Q: The target is a Roadblock/LAMTOR2 domain-containing protein from Thermofilum: MSAPEIVEEFVVDADSLREKLMKMGVNSIVIAKNDEIKYKYPRDFNAEELVYKVKTLLYLLGQENQSFFVKPSNEVIFVFRADDALVIFAGDLDEKFEEEYSFVARLFLSEIA

The starting nanobody, numbered sequentially along its chain, is: QLQLVESGGGLVQAGGSLRLSCTASGSITWTGWFRQGPGKEREFVAVIIWKSGSKYYVDSVKGRFTISRDNAKNTLYLQMNSLKSEDTAVYYCAAESRRDRLYTYWGKGTRVTVSS

A model of the two together, with the target as the first chain:
């Protein structure tokens, strides 16, 4: 089953990309590069703990894909890897938006890198 | 290895139109156009999400540019209308390969020059 077709125009900056992700069910966002948190939302979110949990899952599962979904609890987590960066979206995610999440993750990373 | 081949760039008067093409050698998840103007960083222009057909545009090209695809030819198009001098740039086709999603693949670029 494919996602609904969308035609949108938007400003490319971190705030606009966050708003778009929220409309697609994302409640929290973490971007880490070189083991440093470069972006997190919400502002008081424990991003370090989430990054640690994701890295532990990657190690234990031997996951090699650039991106994937996991559901460790009630929330769904989308993980995207590029070079030495890790992008994590968590919330009420819909797998039909996988390609959109991947594109937005790439664009978000270029905006804050 | 995904290969992307662009064509269609050239010199055009302000207010004019150009159509860019990009042919991909393999299966893709998203594909789109980025551009780099003189002395500027590369910026997003437009994308199409392959599975859903969803299209996204940067605000500055609203109503002027249209992205489309021909699935049978594995070809992406950018119709650029009402061109402005600010649209002068090297335009790059970009895509994520469905089979190797570690990288964004880029074409060599095609130059668009909009004269006043």
């Amino acid at each position: 089953m494919s996602a609904p077709e969308i035609v949108e125009e938007f400003v490319v900056d971190a705030d606009s990309l966050r708003e778009k992700l929220m409309k697609m069910g994302v409640n929290s966002i973490v971007i880490a590069k070189n083991d440093e948190i470069k972006y997190k939302y919400p502002r008081d979110f424990n991003a370090e703990e989430l990054v640690y949990k994701v890295k532990t899952l990657l190690y234990l599962l031997g996951q090699e894909n650039q991106s994937f979904f996991v559901k460790p609890s009630n929330e769904v987590i989308f993980v995207f890897r590029a070079d030495d960066a890790l992008v994590i979206f968590a919330g009420d995610l819909d797998e039909k938006f996988e390609e959109e999440y991947s594109f937005v993750a790439r664009l978000f990373l270029s905006e804050i890198a | 290895q995904l290969q992307l081949v662009e064509s269609g760039g050239g010199l055009v008067q302000a207010g004019g139109s150009l159509r860019l093409s990009c042919t991909a050698s393999g299966s893709i998840t998203w594909t789109g156009w980025f551009r780099q103007g003189p002395g500027k960083e590369r910026e997003f222009v437009a994308v199409i999400i392959w599975k859903s057909g969803s299209k996204y545009y940067v605000d500055s090209v609203k109503g002027r540019f249209t992205i489309s695809r021909d699935n049978a030819k594995n070809t992406l198009y950018l119709q650029m209308n009402s061109l402005k001098s600010e649209d002068t740039a090297v335009y790059y086709c970009a895509a994520e390969s469905r089979r190797d999603r570690l990288y964004t693949y880029w074409g060599k670029g095609t130059r668009v020059t909009v004269s006043s």

A: All structures and binding outcomes here are predictions from a model, not experimental measurements.

Q: What happens with T29Y, I49K and G53R?

A: The binder's Thr29 rests against target Glu99, its Ile49 against target Glu99, Glu100 and Phe103, and its Gly53 grazes target Glu5. The mutant is much less likely to bind, by the model, and the parent sequence stays. No reliable complex emerges, so contacts cannot show which replacement is responsible.

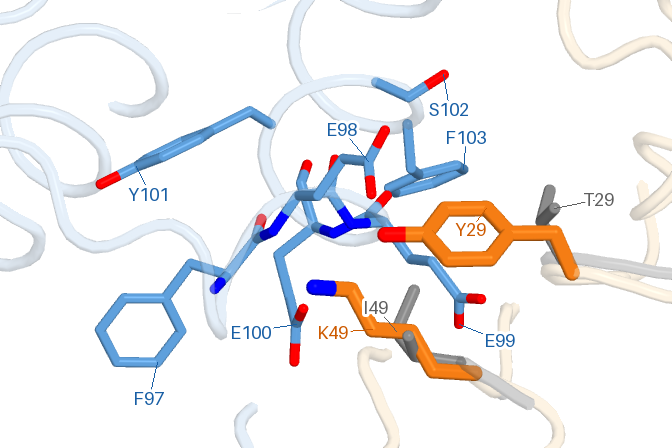
I49K and T29Y are overlaid on the parent's pose near target Glu99, Glu100 and Phe103, with old side chains gray, new ones orange and target residues blue. These views use one predicted model apiece and draw its polar contacts as dashes; only those that persist from model to model count as bonds in the text.

Q: How about V47L, where the binder's valine touches target Phe103?

A: It is predicted to be severely damaging, so valine remains. The model cannot place this mutant with confidence. Leucine is also hydrophobic, but longer and differently branched, which suggests a tight fit beside the target's ring.

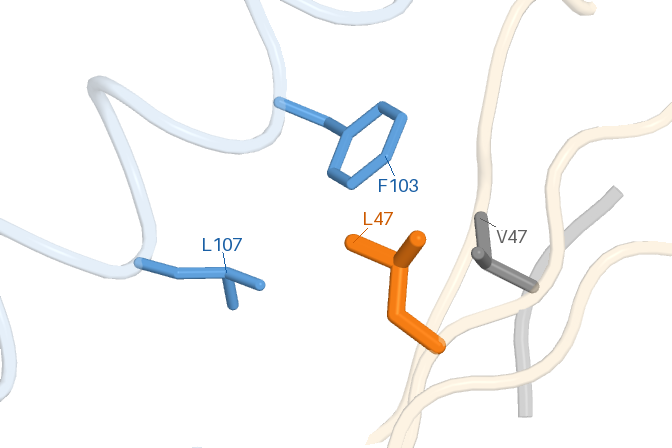
V47L is shown with target Phe103 and Leu107.

Q: What do E96D, L102Q and T104E do together?

A: The binder's Glu96 and Thr104 hydrogen-bond to target Ser102 and Arg106, respectively, while its Leu102 brushes target Glu64 and Gln66. The combination is computed to be unfavorable and is dropped. Its placement is uncertain. The shorter aspartate might fall short of its partner, but that replacement is not isolated.

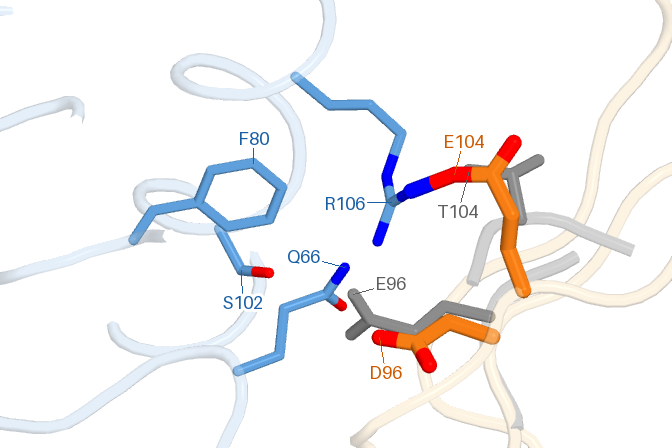
E96D and T104E appear beside target Gln66, Ser102 and Arg106.

Q: Binder Lys55 pairs its backbone with target Ile6 and Glu8 and lies against Val7. What comes of K55T?

A: The calculation strongly disfavors it, and lysine stays. No dependable binding arrangement is found. Threonine can make the same backbone hydrogen bonds, so the likely loss is lysine's reach or its positive charge beside an acidic target strand.

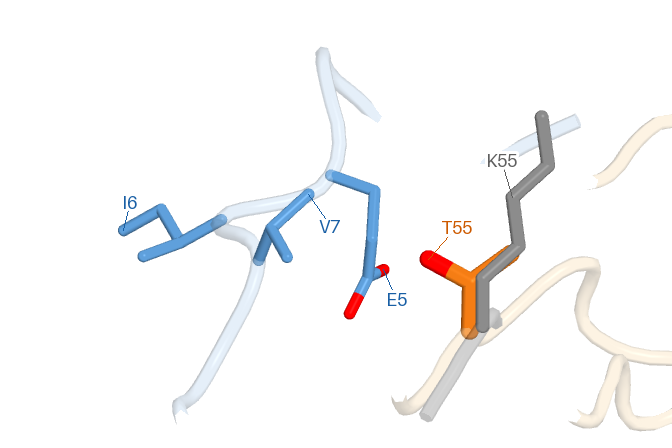
K55T is drawn alongside target Glu5, Ile6 and Val7.

Q: And I49V with S54Y and R98Q?

A: Binder Ile49 sits against the target helix around Glu100. The binder's Ser54 hydrogen-bonds to the backbone of target Pro4 and Ile6, and its Arg98 forms a salt bridge with target Glu99. This mutant is computed to be highly unfavorable and is set aside. Without a trustworthy complex, crowding by tyrosine and loss of the charge pair are only possible explanations.

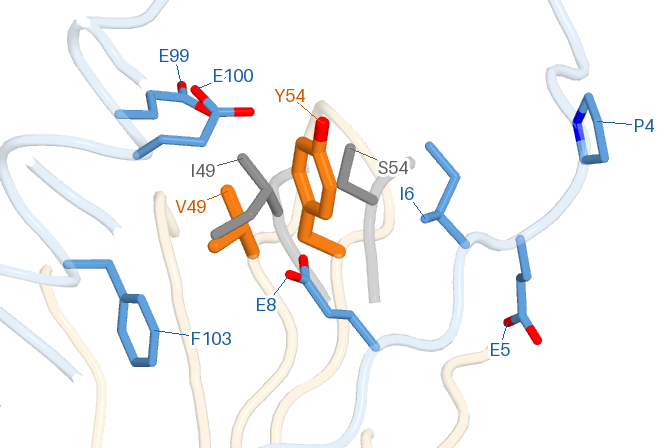
S54Y and I49V are shown among target Pro4, Ile6, Glu100 and Phe103.

Q: What about R98Y, L102E and Y103F?

A: Binder Arg98 pairs with target Glu99, while binder Leu102 and Tyr103 both skim target Gln66. By the model, binding becomes far less likely, leaving the parent sequence unchanged. The mutant has no clear position on the target. Removing a positive charge and adding a negative one may suit this acidic neighborhood poorly.

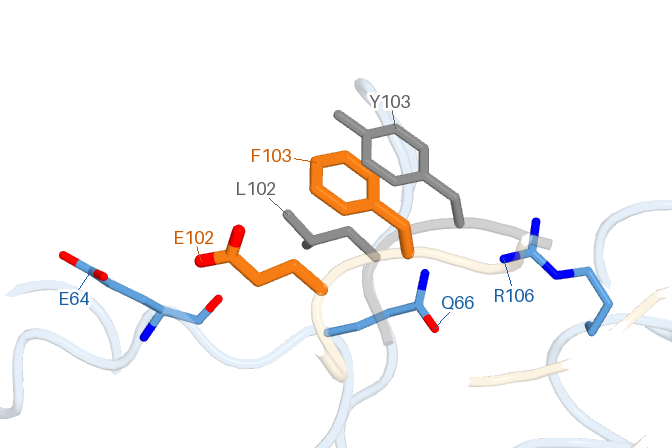
L102E and Y103F appear with target Glu64, Gln66 and Arg106.

Q: How do K51H, S54Y and R101Q fare?

A: The backbone of binder Lys51 bonds to target Glu99, and binder Ser54 bonds to the target's backbone. Binder Arg101 makes a backbone hydrogen bond to target Gln66 and a salt bridge to Glu98. The set is disfavored by the calculation and is not kept. Its geometry is unresolved, though glutamine cannot preserve the salt bridge, which may contribute.

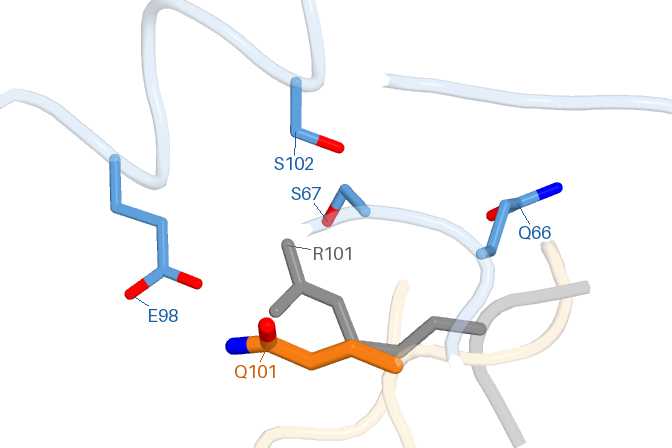
R101Q is pictured near target Gln66, Glu98 and Ser102.

Q: What follows from G53R, Y56M and L102N?

A: Binder Tyr56 touches target Ile6, Glu8, Phe10 and Glu100 and hydrogen-bonds to Lys20, whereas binder Gly53 and Leu102 make only glancing contact. The mutant is predicted to be advantageous and becomes the parent sequence.

Binder Met56 nestles against target Phe10, Lys20, Glu100 and Phe103. The binder's Asn102 forms hydrogen bonds with target Gln66, while its Arg53 hardly reaches the target. Elsewhere, binder Phe34 gains contact with target Phe103 and binder Ser54 bonds to target Glu100, though binder Glu96 releases target Ser102. Flexible methionine may fit the aromatic patch, and asparagine the polar edge, but their contributions cannot be separated.

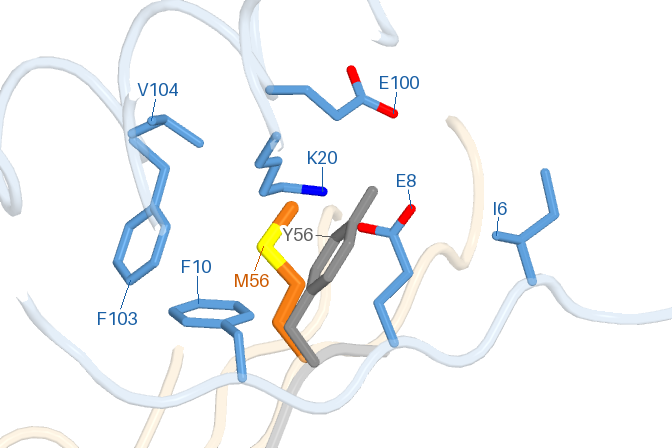
Y56M is shown amid target Phe10, Lys20, Glu100 and Phe103.

Q: What is the result of I49L, M56L and Y103L?

A: Binder Ile49 now touches target Glu99 and Glu100, binder Met56 lies across the aromatic patch, and binder Tyr103 grazes target Gln66. This mutant is less likely to bind, by the model, and is discarded. Binder Leu49 retains only target Glu100, and binder Leu56 only target Phe10. Binder Leu103 gains a backbone bond to target Gln66, but binder Arg101 loses its salt bridge. Leucine's shape plausibly fills positions 49 and 56 less well.

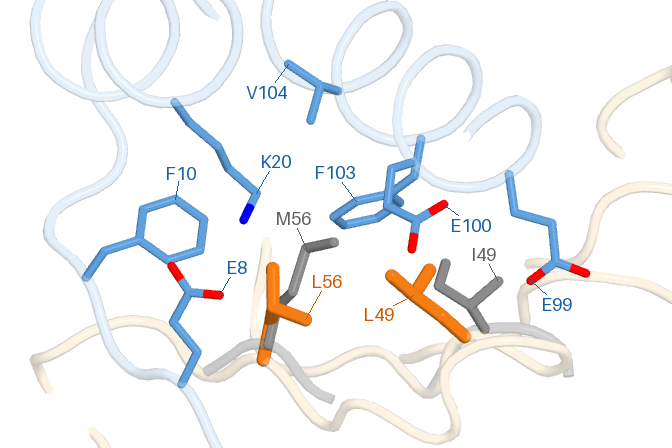
M56L and I49L are drawn with target Phe10, Lys20, Glu99, Glu100 and Phe103.

Q: In this parent sequence, binder Glu96 forms a salt bridge with target Arg106. What does E96W do?

A: It is computed to be very unfavorable, so glutamate stays. The model settles on no credible complex. Tryptophan removes the negative charge and adds a large ring, and either could explain the result.

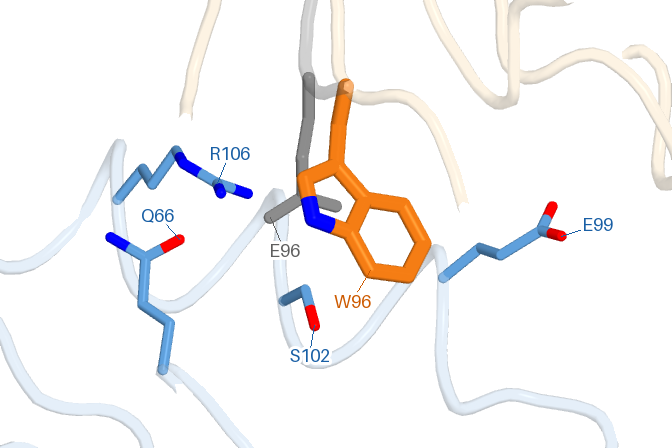
E96W appears near target Ser102 and Arg106.

Q: And T29K, K51H and E96Y?

A: The binder's Thr29 and Lys51 both lean on target Glu99, and its Glu96 pairs with target Arg106. These replacements are strongly disfavored by the calculation, and none is retained. New contacts cannot be read reliably. The outcome is consistent with a ring being unsuitable at binder position 96, although the other replacements may matter too.

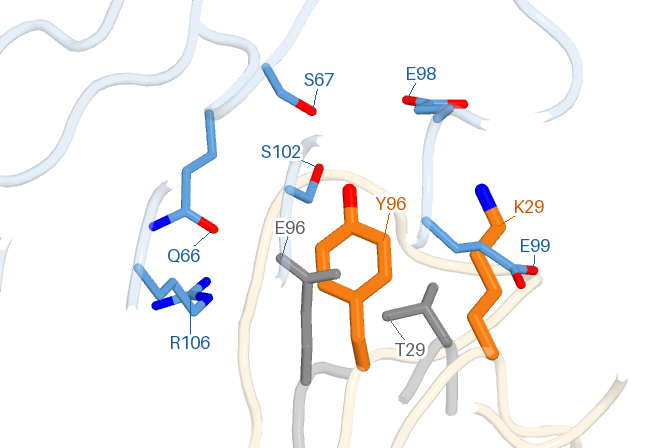
E96Y and T29K are shown with target Glu99, Ser102 and Arg106.

Q: Binder Thr104 hydrogen-bonds to target Arg106. What about T104D?

A: The calculation favors it, and it joins the parent sequence. Binder Asp104 lies against target Arg106 in a salt bridge, the probable source of the gain. The backbones of binder Arg101 and Tyr103 also bond to target Gln66, while binder Met56 loses touch with target Glu100. The earlier T104E comes with other replacements, so it does not establish whether glutamate could serve here.

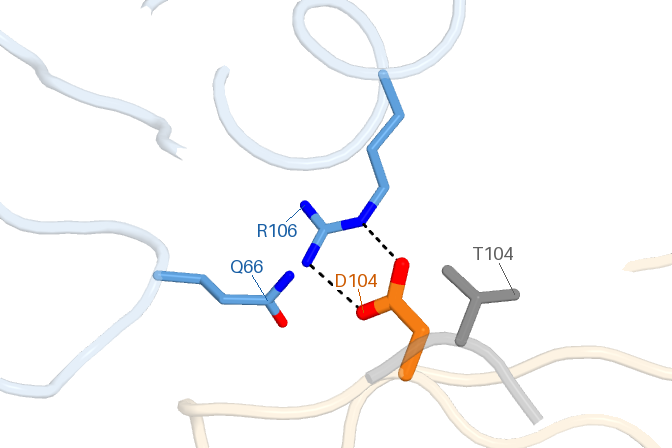
T104D is pictured beside target Gln66 and Arg106.

Q: What happens with K55G, R98N and D104T?

A: The binder's Lys55, Arg98 and Asp104 form salt bridges with target Glu5, Glu99 and Arg106, respectively. The change is predicted to be highly damaging and is not adopted. Binder Gly55 keeps the backbone pairing but loses target Glu5 and Val7, binder Asn98 has no lasting contact, and binder Thr104 returns to a hydrogen bond. A new salt bridge from binder Arg53 to target Glu5 apparently cannot make up for those lost.

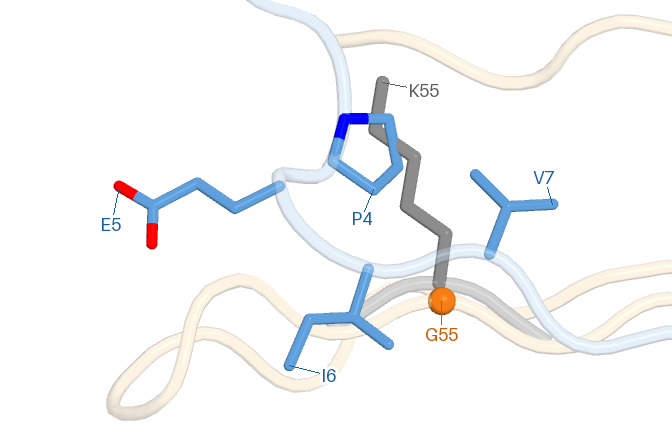
K55G is drawn next to target Glu5, Ile6 and Val7.

Q: How does the mutant with T31M, K55R and Y103S do?

A: Binder Thr31 has no persistent target contact, binder Lys55 runs along the target strand, and binder Tyr103 bonds to target Gln66 through its backbone. This one is more likely to bind, by the model, and becomes the parent sequence. The binder's Arg55 and Ser103 preserve their predecessors' contacts, and its Met31 still has no steady partner. Binder Ile49 regains target Phe103, while binder Glu96 loses a bond to target Ser102. These small shifts do not clearly explain the gain.

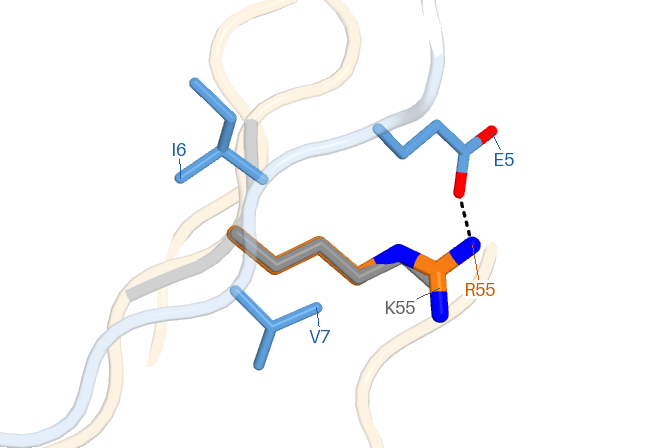
K55R appears alongside target Glu5, Ile6 and Val7.

Q: What about V47I, I49W and S52H?

A: Binder Val47 and Ile49 both meet target Phe103, and binder Ser52 hydrogen-bonds to target Glu100. The combination is computed to be strongly unfavorable, so the parent sequence stands. No convincing complex results. Every replacement adds bulk, suggesting crowding against the target helix.

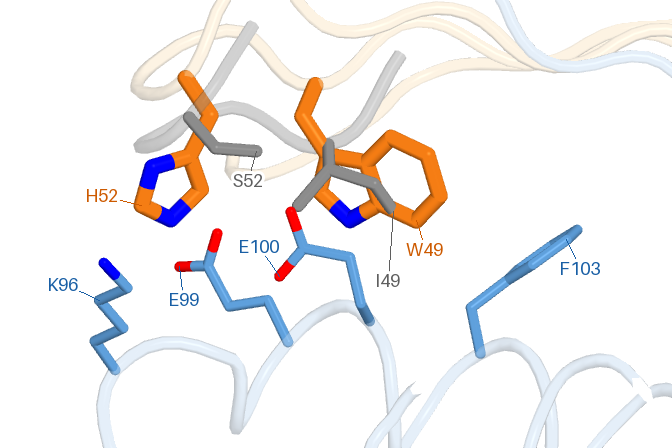
I49W and S52H are shown by target Glu99, Glu100 and Phe103.

Q: And R98K, S103K and D104L?

A: Binder Arg98 pairs with target Glu99. Binder Ser103 and Asp104 bond to target Gln66, with the aspartate also bridging to target Arg106. The mutant is predicted to be damaging and is left behind. The binder's Lys98 finds no stable partner, its Lys103 makes only faint contact, and its Leu104 touches target Arg106 without a charge pair. The missing salt bridges may be responsible, and lysine does not appear to substitute for arginine here.

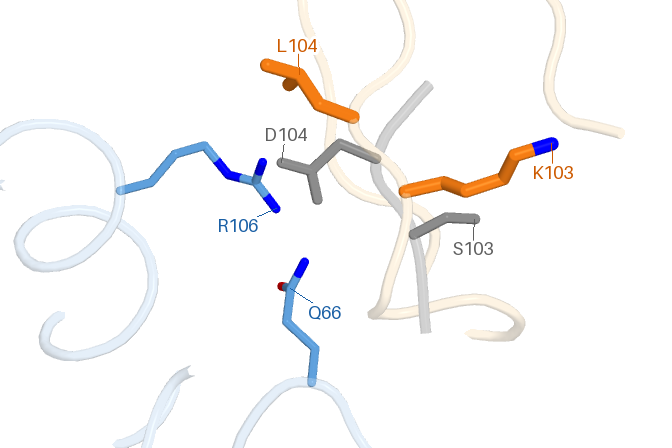
D104L and S103K are drawn with target Gln66 and Arg106.

Q: What does D104R do alone, given that aspartate's bonds to target Gln66 and Arg106?

A: By the model, it makes binding much less likely, and aspartate is kept. Binder Arg104 puts its positive charge against target Arg106, and binder Trp30 loses contact with that same residue. Repulsion is the likely cause, matching the predicted benefit of aspartate over threonine.

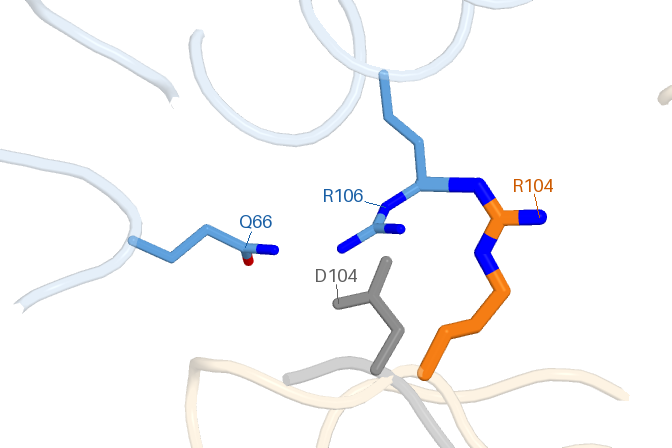
D104R is pictured with target Gln66 and Arg106.

Q: What comes of T29V, R98Q and R101P?

A: Binder Thr29 and Arg98 contact target Glu99, while binder Arg101 engages target Asn65, Gln66 and Glu98. The calculation heavily disfavors this mutant, and it is dropped. Binder Val29 still touches target Glu99, but binder Gln98 holds no steady contact and binder Pro101 only brushes target Gln66. Binder Lys51 also loses its backbone bond to target Glu99. The lost salt bridges probably matter, and proline may distort the loop.

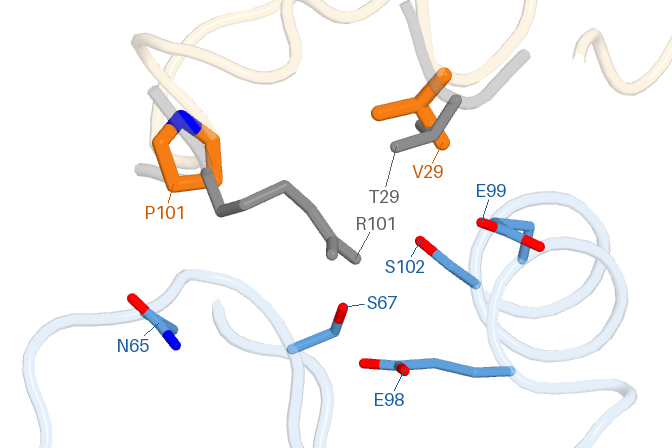
R101P and T29V appear near target Asn65, Glu98 and Glu99.

Q: Which design comes out best overall?

A: The one carrying T31M, G53R, K55R, Y56M, L102N, Y103S and T104D. By the model, it is far more likely to bind than the starting nanobody, and its interface is confidently predicted: QLQLVESGGGLVQAGGSLRLSCTASGSITWMGWFRQGPGKEREFVAVIIWKSRSRMYVDSVKGRFTISRDNAKNTLYLQMNSLKSEDTAVYYCAAESRRDRNSDYWGKGTRVTVSS

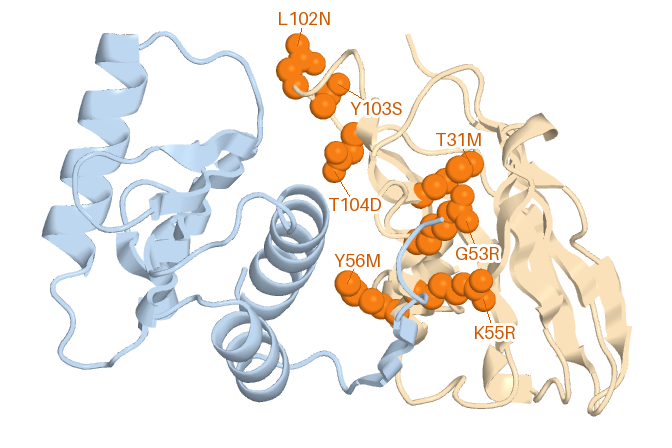
The whole final complex shows the target in pale blue and the binder in pale orange, with side chains that differ from the start as orange spheres.

Q: What does this target want from a binder?

A: The predictions favor backbone pairing of binder residues 55, 57 and 59 with target Ile6, Glu8 and Phe10, with a long, positive side chain at 55. Beside that strand, the binder's Trp30, Phe34, Phe44, Val47, Ile49 and Met56 provide hydrophobic cover for the patch around target Phe10, Phe103 and Leu107.

They also favor matched charges: binder Arg98 and Arg101 opposite target Glu99 and Glu98, and binder Glu96 and Asp104 around target Arg106, with the same loop's backbone bonding to target Gln66.

The clearest things to avoid in the binder, each computed to be unfavorable alone, are leucine at 47, threonine at 55, tryptophan at 96 and arginine at 104. Added bulk at 49, 52 or 54 and loss of the arginines at 98 and 101 also look unfavorable, though that evidence comes only from combined replacements.